# Reading the interface between a minibinder and an oyster SCP domain

The surface we are looking at is mostly helical, with exposed phenylalanines and isoleucines bordered by charged side chains and loops. It belongs to an SCP domain-containing protein from the oyster family, Ostreidae. A 68-residue minibinder covers it with a helix, a loop and several strands.

Here is the target: MGKMLAWIILFVVGCCAEYQDADGFLKAHNIIRRFEYAANMKEMKWDEDLASLAEGWAKACVRGHNQNRETREFKKVGENIYRNTRRKSGFDAVVSWFKEKSSYNLMEGSCSGVCGHYTQVVWADSEYLGCAVAFCPKFFRGRGGYNYVCNYGPRGNWRGKKPYVPGISCSSCPLGYGCPRGVCAKES

And here is the starting binder: MKNIITIYFSPNPENPDQVIIKIIEYDEDGDIVKSKRFKIPKEEKEDYLEFKKKIAEFDLKIKIIEED

Backbone model:
């Protein structure tokens, strides 16, 4: 009797103030990464330390990037942020970052607008992902809104570097990686 | 962009729990210029259909076609 109620309460409490939506964020990233014509794209995996880092920043309700981004595993962490007055899924947030693809020229490594969210989503070397969403009561001129944060390890968007090598899927996977689902993944 | 990117889904006759996904880019003459193919669990097909639906809401030059 009490074990079932405790389990239900645990799930409800986990969703009340902030929301990780690991499934939505991770699926969208990996769909987009499989969509790209990339020789060296890695499959992303969820990372609980990156998700906890993202959660802390999301619920701080501060506009801008976290200036103290690191975890035990990653001293330099990438970050994407999305904000909306309406509640959207993590999947929706990632798709909004993907739309910057239309402004990006991979062959030139150039952008005709803002592309940094897209290039981090498709950054081949960024193998780990953690994200969170928080409601922020006064985020939009005193109106409530939702703050979406994803953190990436290793970080992408290094100056002068392109997000991936174009080419046949998995033709340039790192040593020790296979190609089980159209992108590079470690074989355990 | 004049090139069309099309995503195709088909059953995997060797494994009924999987679907085959093909992502093909065609040039303006209809010739294939990029092609990739991989297998996914059939329950994940819905996620790619949702992706197609979501990108149709934006002004992106990507066409997605589902085949049975």
């Amino acid at each position: 009797m009490g074990k079932m109620l405790a389990w239900i309460i645990l799930f409800v409490v986990g969703c009340c103030a902030e929301y990780q939506d690991a499934d939505g964020f991770l699926k969208a990233h990996n769909i987009i990464r499989r969509f790209e014509y990339a020789a060296n794209m890695k499959e992303m995996k969820w990372d609980e330390d990156l998700a906890s880092l993202a959660e802390g920043w999301a619920k701080a309700c501060v506009r801008g990037h976290n200036q103290n981004r690191e975890t035990r595993e990653f001293k330099k962490v990438g970050e994407n942020i999305y904000r909306n007055t309406r509640r959207k899924s993590g999947f929706d947030a990632v798709v909004s970052w993907f739309k910057e693809k239309s402004s990006y020229n991979l062959m030139e490594g150039s952008c005709s607008g803002v592309c940094g969210h897209y290039t981090q989503v498709v950054w081949a070397d960024s193998e780990y992902l953690g994200c969170a969403v928080a409601f922020c009561p006064k985020f939009f001129r005193g109106r409530g809104g939702y703050n979406y944060v994803c953190n990436y390890g290793p970080r992408g968007n290094w100056r002068g570097k392109k997000p991936y090598v174009p080419g046949i899927s998995c033709s340039s996977c790192p040593l020790g990686y296979g190609c089980p689902r159209g992108v590079c993944a470690k074989e355990s | 962009m004049k090139n069309i990117i099309t995503i195709y889904f088909s059953p995997n006759p060797e494994n009924p729990d999987q679907v085959i996904i093909k992502i093909i880019e065609y040039d303006e003459d209809g010739d294939i210029v990029k092609s990739k193919r991989f297998k996914i669990p059939k329950e994940e097909k819905e996620d790619y259909l949702e992706f197609k639906k979501k990108i149709a809401e934006f002004d992106l030059k990507i066409k997605i076609i589902e085949e049975d």

All the structures are models, and every effect on binding comes from a computed interface score, with no experiment behind it. Each step mutates the best design so far, which we call the reference. Mutations are always in the binder.

## The helix and the loop that follows it

We begin in the helix, with arginine in place of Glu44, tyrosine in place of Glu50 and leucine in place of Phe51. Glu44 has no stable partner, Glu50 rests on the target's Phe91, and Phe51 nestles among the target's Ile31, Ile32, Phe35, Phe91 and Phe98. The variant ranks far lower, and cannot be placed reliably on the target. Removing so central a ring is a plausible cause, though we cannot separate the three mutations.

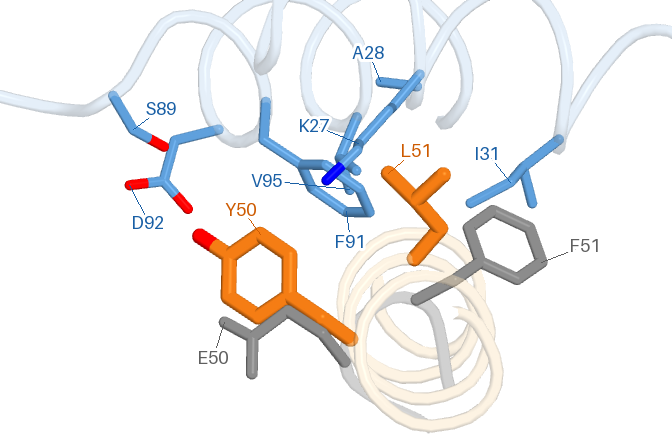
Leucine at 51 and tyrosine at 50, overlaid on the earlier pose near the target's Ile31 and Phe91, with old side chains gray, new ones orange and target residues blue. Here and below, any dashes link polar atoms that lie close in one sampled model; a bond that most other predictions lack is treated as absent in the text.

Next come arginine in place of Lys34, valine in place of Ile55 and valine in place of Leu60. The strand lysine lies against the target's Tyr37, and the other two touch its Phe98. This combination ranks better and becomes the reference. The arginine and Val55 keep those partners, while Val60 has no lasting contact. Nothing here explains the gain or singles out one mutation.

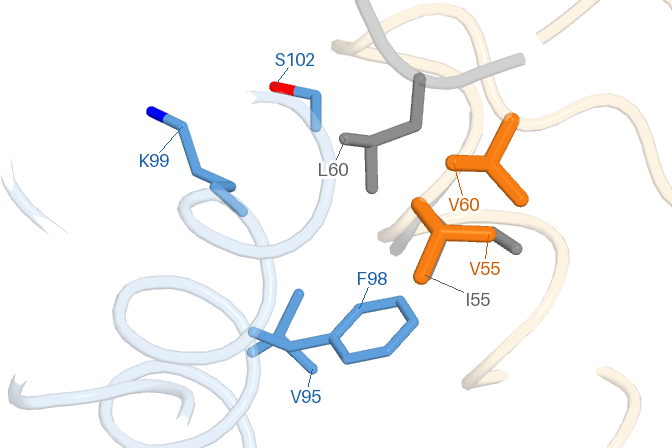
Valines at 55 and 60, with the target's Val95 and Phe98.

Now try phenylalanine in place of Lys54, a helix residue that lies along the target's Phe91, Asp92 and Val95 and forms a salt bridge with that aspartate. The change is predicted to diminish binding sharply. The ring reaches the same neighbors but carries no charge, so the missing salt bridge is the likely cost.

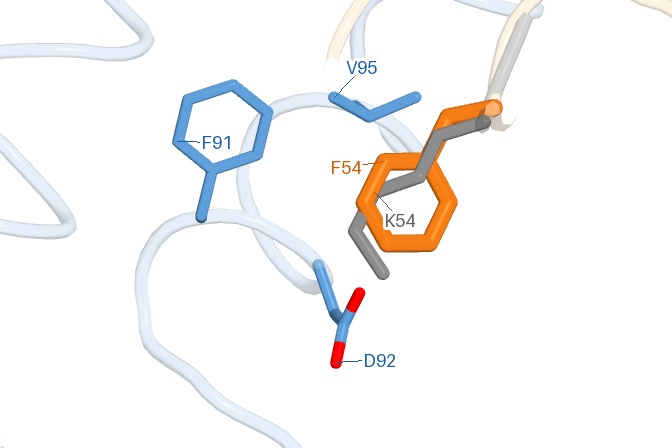
Phenylalanine at 54, with the target's Phe91, Asp92 and Val95.

In the loop, we put proline in place of Asp59, which makes no consistent target contact. The result is superior by the score, and we carry it forward. Pro59 settles against the target's Phe98, Lys99, Lys101 and Ser102. The binder's Phe58 shifts from Val95 to Ser102, its Val60 reaches Phe35, and its Glu44 pairs with Arg181. Proline restricts the backbone and offers a nonpolar ring, so it may both shape the loop and fill space.

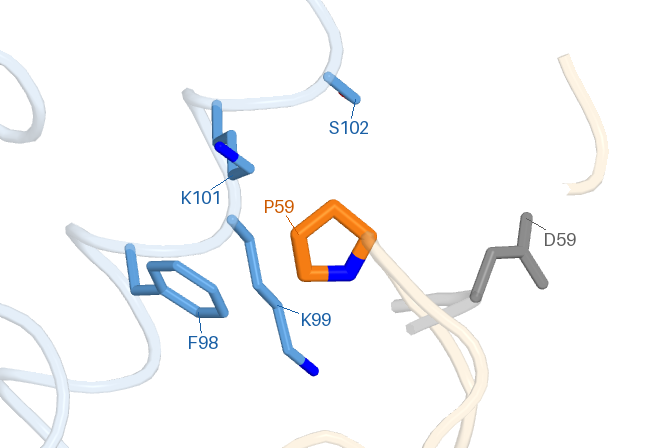
Proline at 59, with the old binder overlaid on the new pose, beside the target's Phe98, Lys99, Lys101 and Ser102.

## The strands and the nearby end of the helix

Consider asparagine in place of Ile24, a strand residue that only grazes the target's Tyr37. The ranking is essentially unchanged, and the reference stays. Asparagine is just as marginal a contact, which suggests that the interface asks little of this side chain.

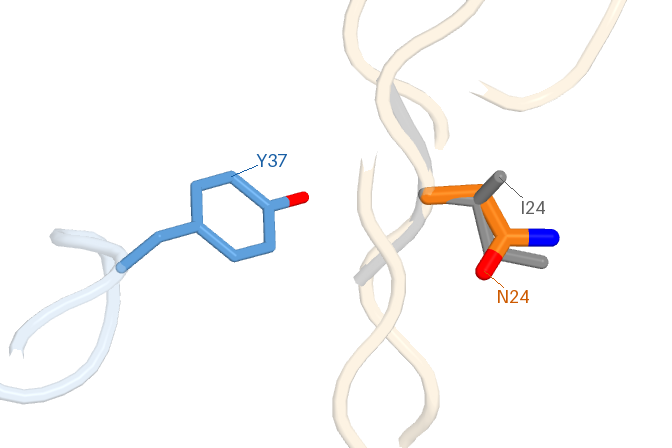
Asparagine at 24, with the target's Tyr37.

What about leucine in place of Glu44, now salt-bridged to the target's Arg181? It ranks much worse, and no trustworthy pose emerges. Leucine cannot pair with arginine, so this reference may depend on that bridge, but we have no reliable structure to check.

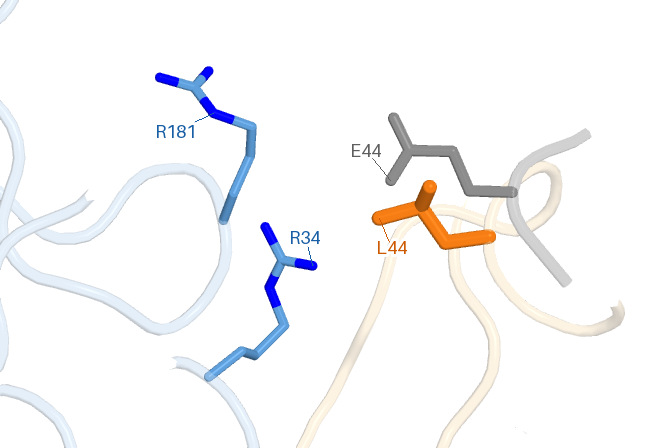
Leucine at 44, with the target's Arg34 and Arg181.

The next step combines leucine in place of Ile23, proline in place of Lys36 and glutamate in place of Lys39. Ile23 touches the target's Phe35 and has a backbone hydrogen bond with Tyr37. Lys36 hydrogen-bonds to the target's Ser169 and the backbone of its Arg34 and Glu36, and leans on Tyr37. Lys39 just brushes the target's Pro180 and Arg181.

Together they are inferior by the score. Leu23 lies against the target's Arg34 and Phe35, Pro36 and Glu39 hardly reach the target, and the binder's Glu25 loses its backbone bond with Tyr37. Proline has no hydrogen to donate and fits strands poorly, making it a suspect, although it is not tested alone.

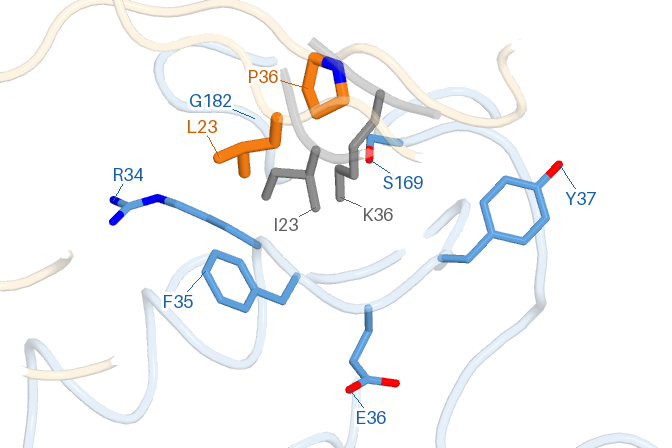
Proline at 36 and leucine at 23, with the target's Arg34, Phe35, Glu36 and Tyr37.

Take glutamine in place of Ile23, the residue beside the target's Phe35 and Tyr37. This mutation is predicted to boost binding, and it joins the reference. Gln23 lies against both rings and hydrogen-bonds to Tyr37 and the backbone of Phe35. Meanwhile, the binder's Ile7 touches Phe35, and its Glu44 switches from the target's Arg181 to the target's Arg34. Glutamine probably suits this spot because its stem can pack while its amide meets exposed polar groups.

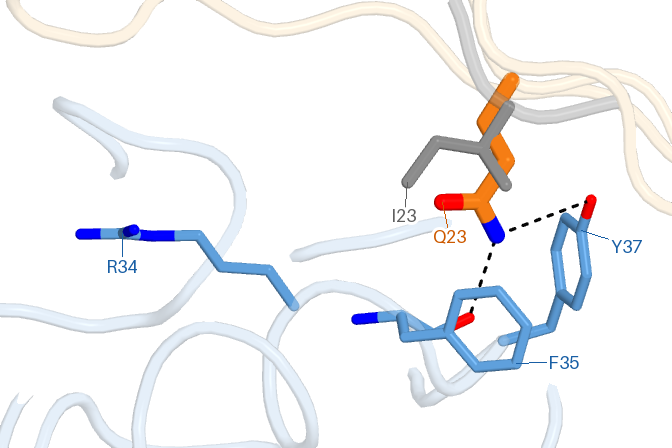
Glutamine at 23, with the target's Arg34, Phe35 and Tyr37.

## The helix beside the target's Phe91

We return to tyrosine in place of Glu50, this time alone, where the glutamate rests on the target's Phe91. The two designs rank about level, so we keep the reference. Tyr50 contacts Phe91 and hydrogen-bonds to the target's Asp92, but the binder's Lys54 stops packing against both. Gains and losses may simply cancel.

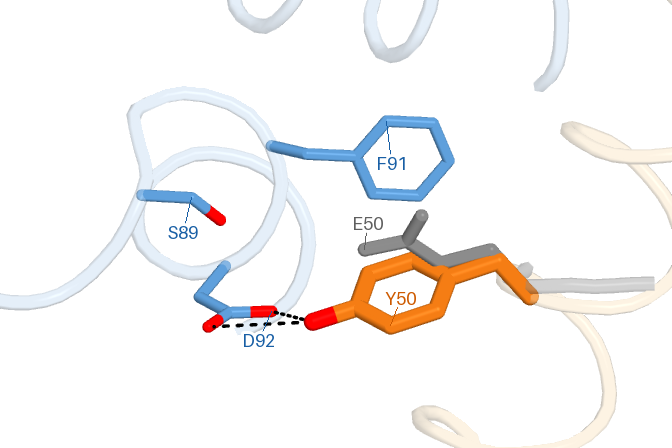
Tyrosine at 50, with the target's Ser89, Phe91 and Asp92.

Then comes leucine in place of Glu50, facing that same target ring. The score hardly distinguishes it from the reference, which stands. Leucine also rests on Phe91, so this contact seems to need neither a negative charge nor a specific shape.

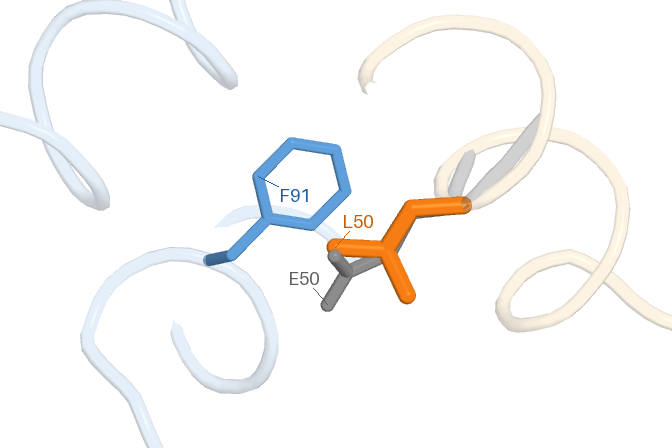
Leucine at 50, with the target's Phe91.

## Across the strands, helix and loop

On the sheet, we put valine in place of the binder's Arg34, which lies against the target's Tyr37. The variant is far inferior by the score. Valine still touches Tyr37, but the binder's Gln23 loses both its hydrogen bond and its packing there. A long side chain, like arginine or the original lysine, may help hold this cluster together.

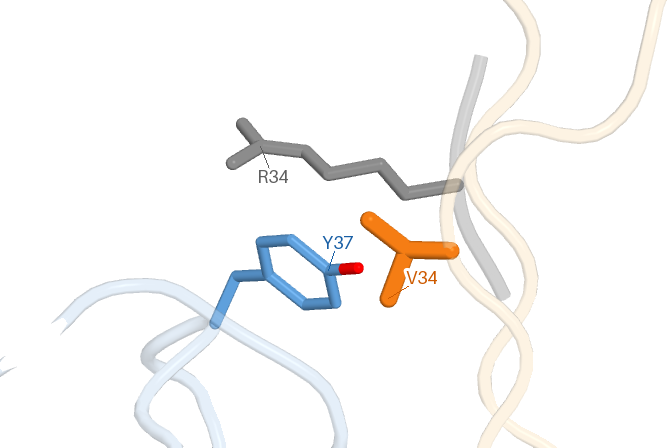
Valine at binder position 34, with the target's Tyr37.

Nearby, try arginine in place of Lys36, which touches the target's Tyr37 and bonds to the backbone of its Arg34 and Glu36. This ranks much lower. Arginine keeps the bond to the target's Arg34 and adds bonds to Gly182 and Ser169, but leaves Glu36 and Tyr37. The binder's Glu25 also lets go of Tyr37, much as it does in the proline variant. The charge is conserved, so lysine's reach and compact tip probably matter.

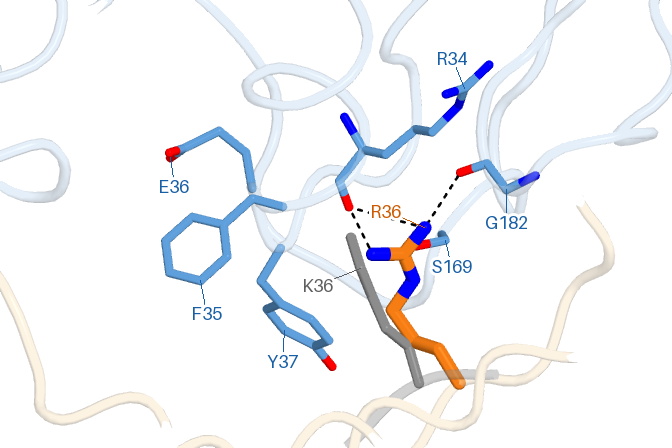
Arginine at 36, with the target's Arg34, Glu36, Tyr37, Ser169 and Gly182.

Back on the helix, histidine goes in place of Lys54, which spans the target's Phe91 and Val95 and pairs with Asp92. Predicted binding is greatly diminished. His54 retains only Val95. Histidine is shorter and mostly uncharged, and like phenylalanine it forms no salt bridge here, which strengthens the case for that charge pair.

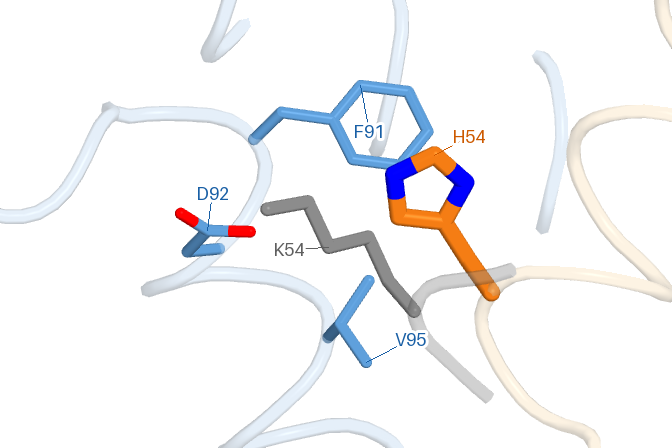
Histidine at 54, with the target's Phe91, Asp92 and Val95.

In the loop, consider leucine in place of Phe58, whose ring lies on the target's Lys99 and Ser102. The design ranks worse. Leu58 moves onto the target's Phe98, and the binder's Pro59 loses Phe98 and Lys99. The binder's Glu50 also ends up near the like-charged Asp92. The smaller residue seems to unsettle the loop's fit.

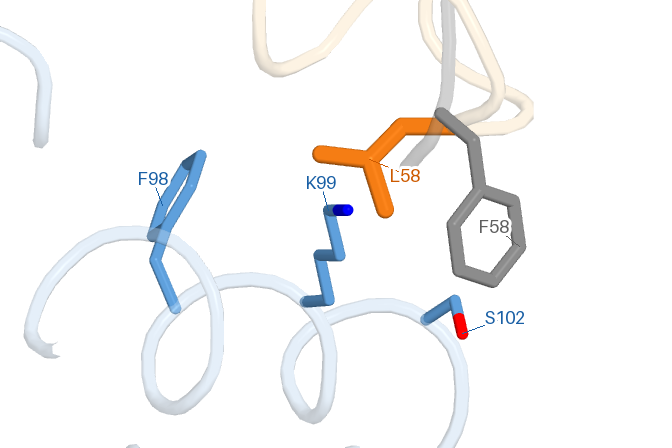
Leucine at 58, with the target's Phe98, Lys99 and Ser102.

Now we put tyrosine in place of Gln23, which packs and hydrogen-bonds at the target's Phe35 and Tyr37. It ranks far below the reference, with no dependable placement on the target. We can only suppose that the rigid ring is too bulky and cannot reproduce the amide's bonds.

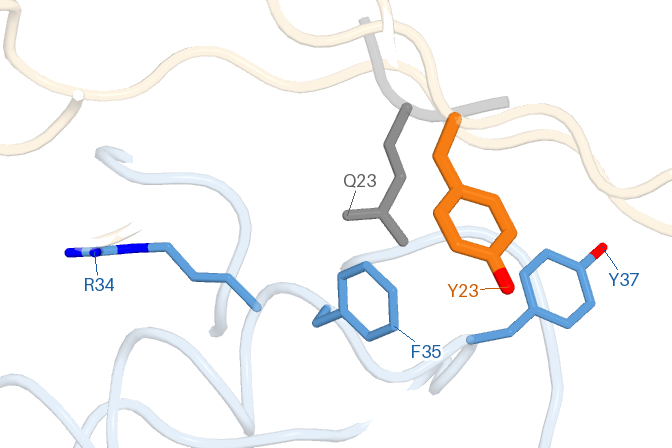
Tyrosine at 23, with the target's Arg34, Phe35 and Tyr37.

On the first strand, tyrosine goes in place of Ile7, another neighbor of the target's Phe35. By the score, it is greatly inferior. Tyr7 still touches Phe35, and the binder's Phe38 and Tyr48 now do too, but Ile5 loses that contact and Glu25 loses its backbone bond with the target's Tyr37. The extra bulk probably forces a poorer arrangement around the ring.

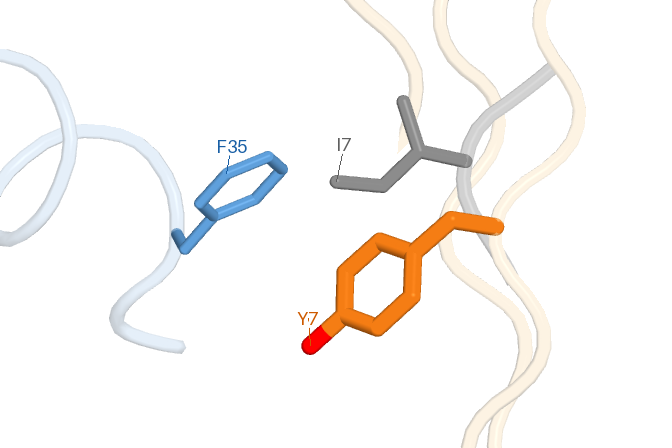
Tyrosine at 7, with the target's Phe35.

We revisit the loop with isoleucine in place of Phe58, the ring on the target's Lys99 and Ser102. This variant ranks lower. Like leucine, isoleucine turns to Phe98, and the binder's Pro59 loses the target's Phe98, Lys99 and Lys101. The repeated pattern suggests that hydrophobicity is not enough, and that the broad ring helps seat the proline.

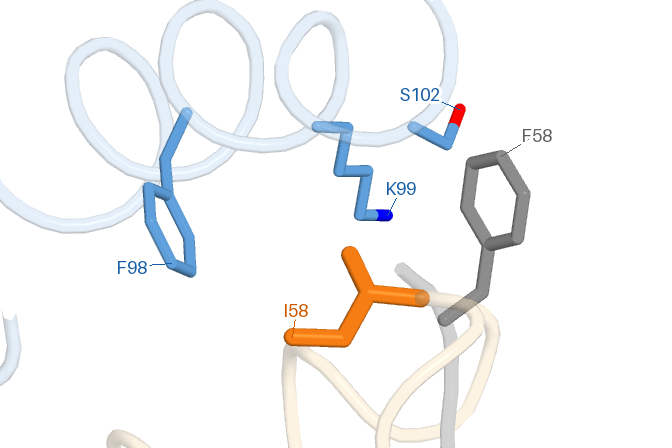
Isoleucine at 58, with the target's Phe98, Lys99 and Ser102.

Another step brings valine in place of Ile40, leucine in place of Glu44 and arginine in place of Glu50. Ile40 skims the target's Arg34, Glu44 forms a salt bridge with it, and Glu50 rests on the target's Phe91. The ranking barely moves, and the reference holds.

Val40 packs against the target's Arg34, and Leu44 against its Lys27. Arg50 keeps Phe91, hydrogen-bonds to Ser89 and pairs with Asp92, while the binder's Glu57 pairs with Lys99. Leucine at 44, so costly earlier, is tolerated here. The new salt bridges may compensate, or the changed reference may rely less on Glu44.

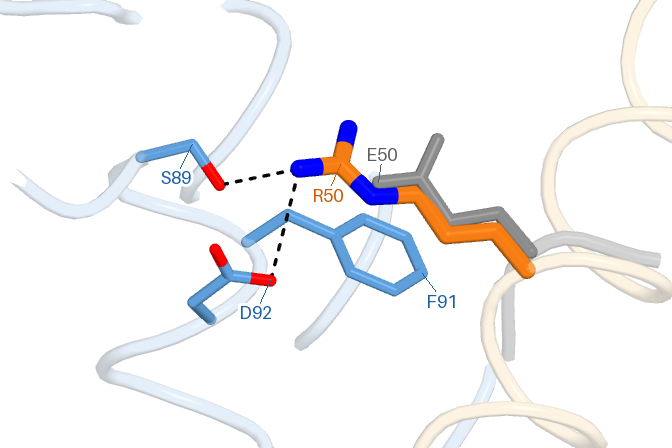
Arginine at 50, with the target's Ser89, Phe91 and Asp92.

## The whole interface

The best design overall carries Gln23, Arg34, Val55, Pro59 and Val60. It ranks far higher than the start, and its interface is modelled with confidence.

Its sequence is: MKNIITIYFSPNPENPDQVIIKQIEYDEDGDIVRSKRFKIPKEEKEDYLEFKKKVAEFPVKIKIIEED

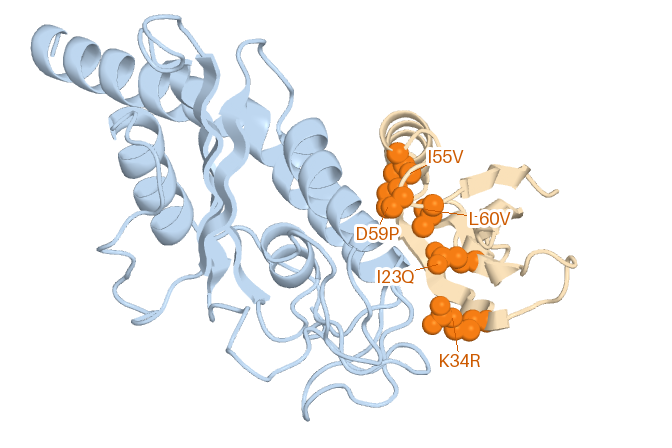
The final complex, with the target pale blue, the binder pale orange and side chains that differ from the start as orange spheres.

So what does this target want? The predictions favor a nonpolar core, with the binder's Phe51 in the hydrophobic patch, although that residue is never mutated alone. Compact aliphatic residues at binder positions 5, 7, 60 and 62 surround the target's Phe35, and an aromatic at 7 is best avoided.

Around the target's Tyr37, the models prefer glutamine at binder position 23, a long basic residue at 34 and specifically lysine at 36. Tyrosine at 23, valine at 34 and arginine at 36 each carry a large predicted cost.

On the other side, the predictions favor the binder's Lys54 paired with the target's Asp92, and Phe58 followed by Pro59 against the helix bearing Phe98. They discourage rings at 54 and smaller aliphatics at 58. Glutamate is the safer choice at 44, near the target's arginines, though its importance depends on context. Binder positions 24 and 50 appear to leave the most freedom.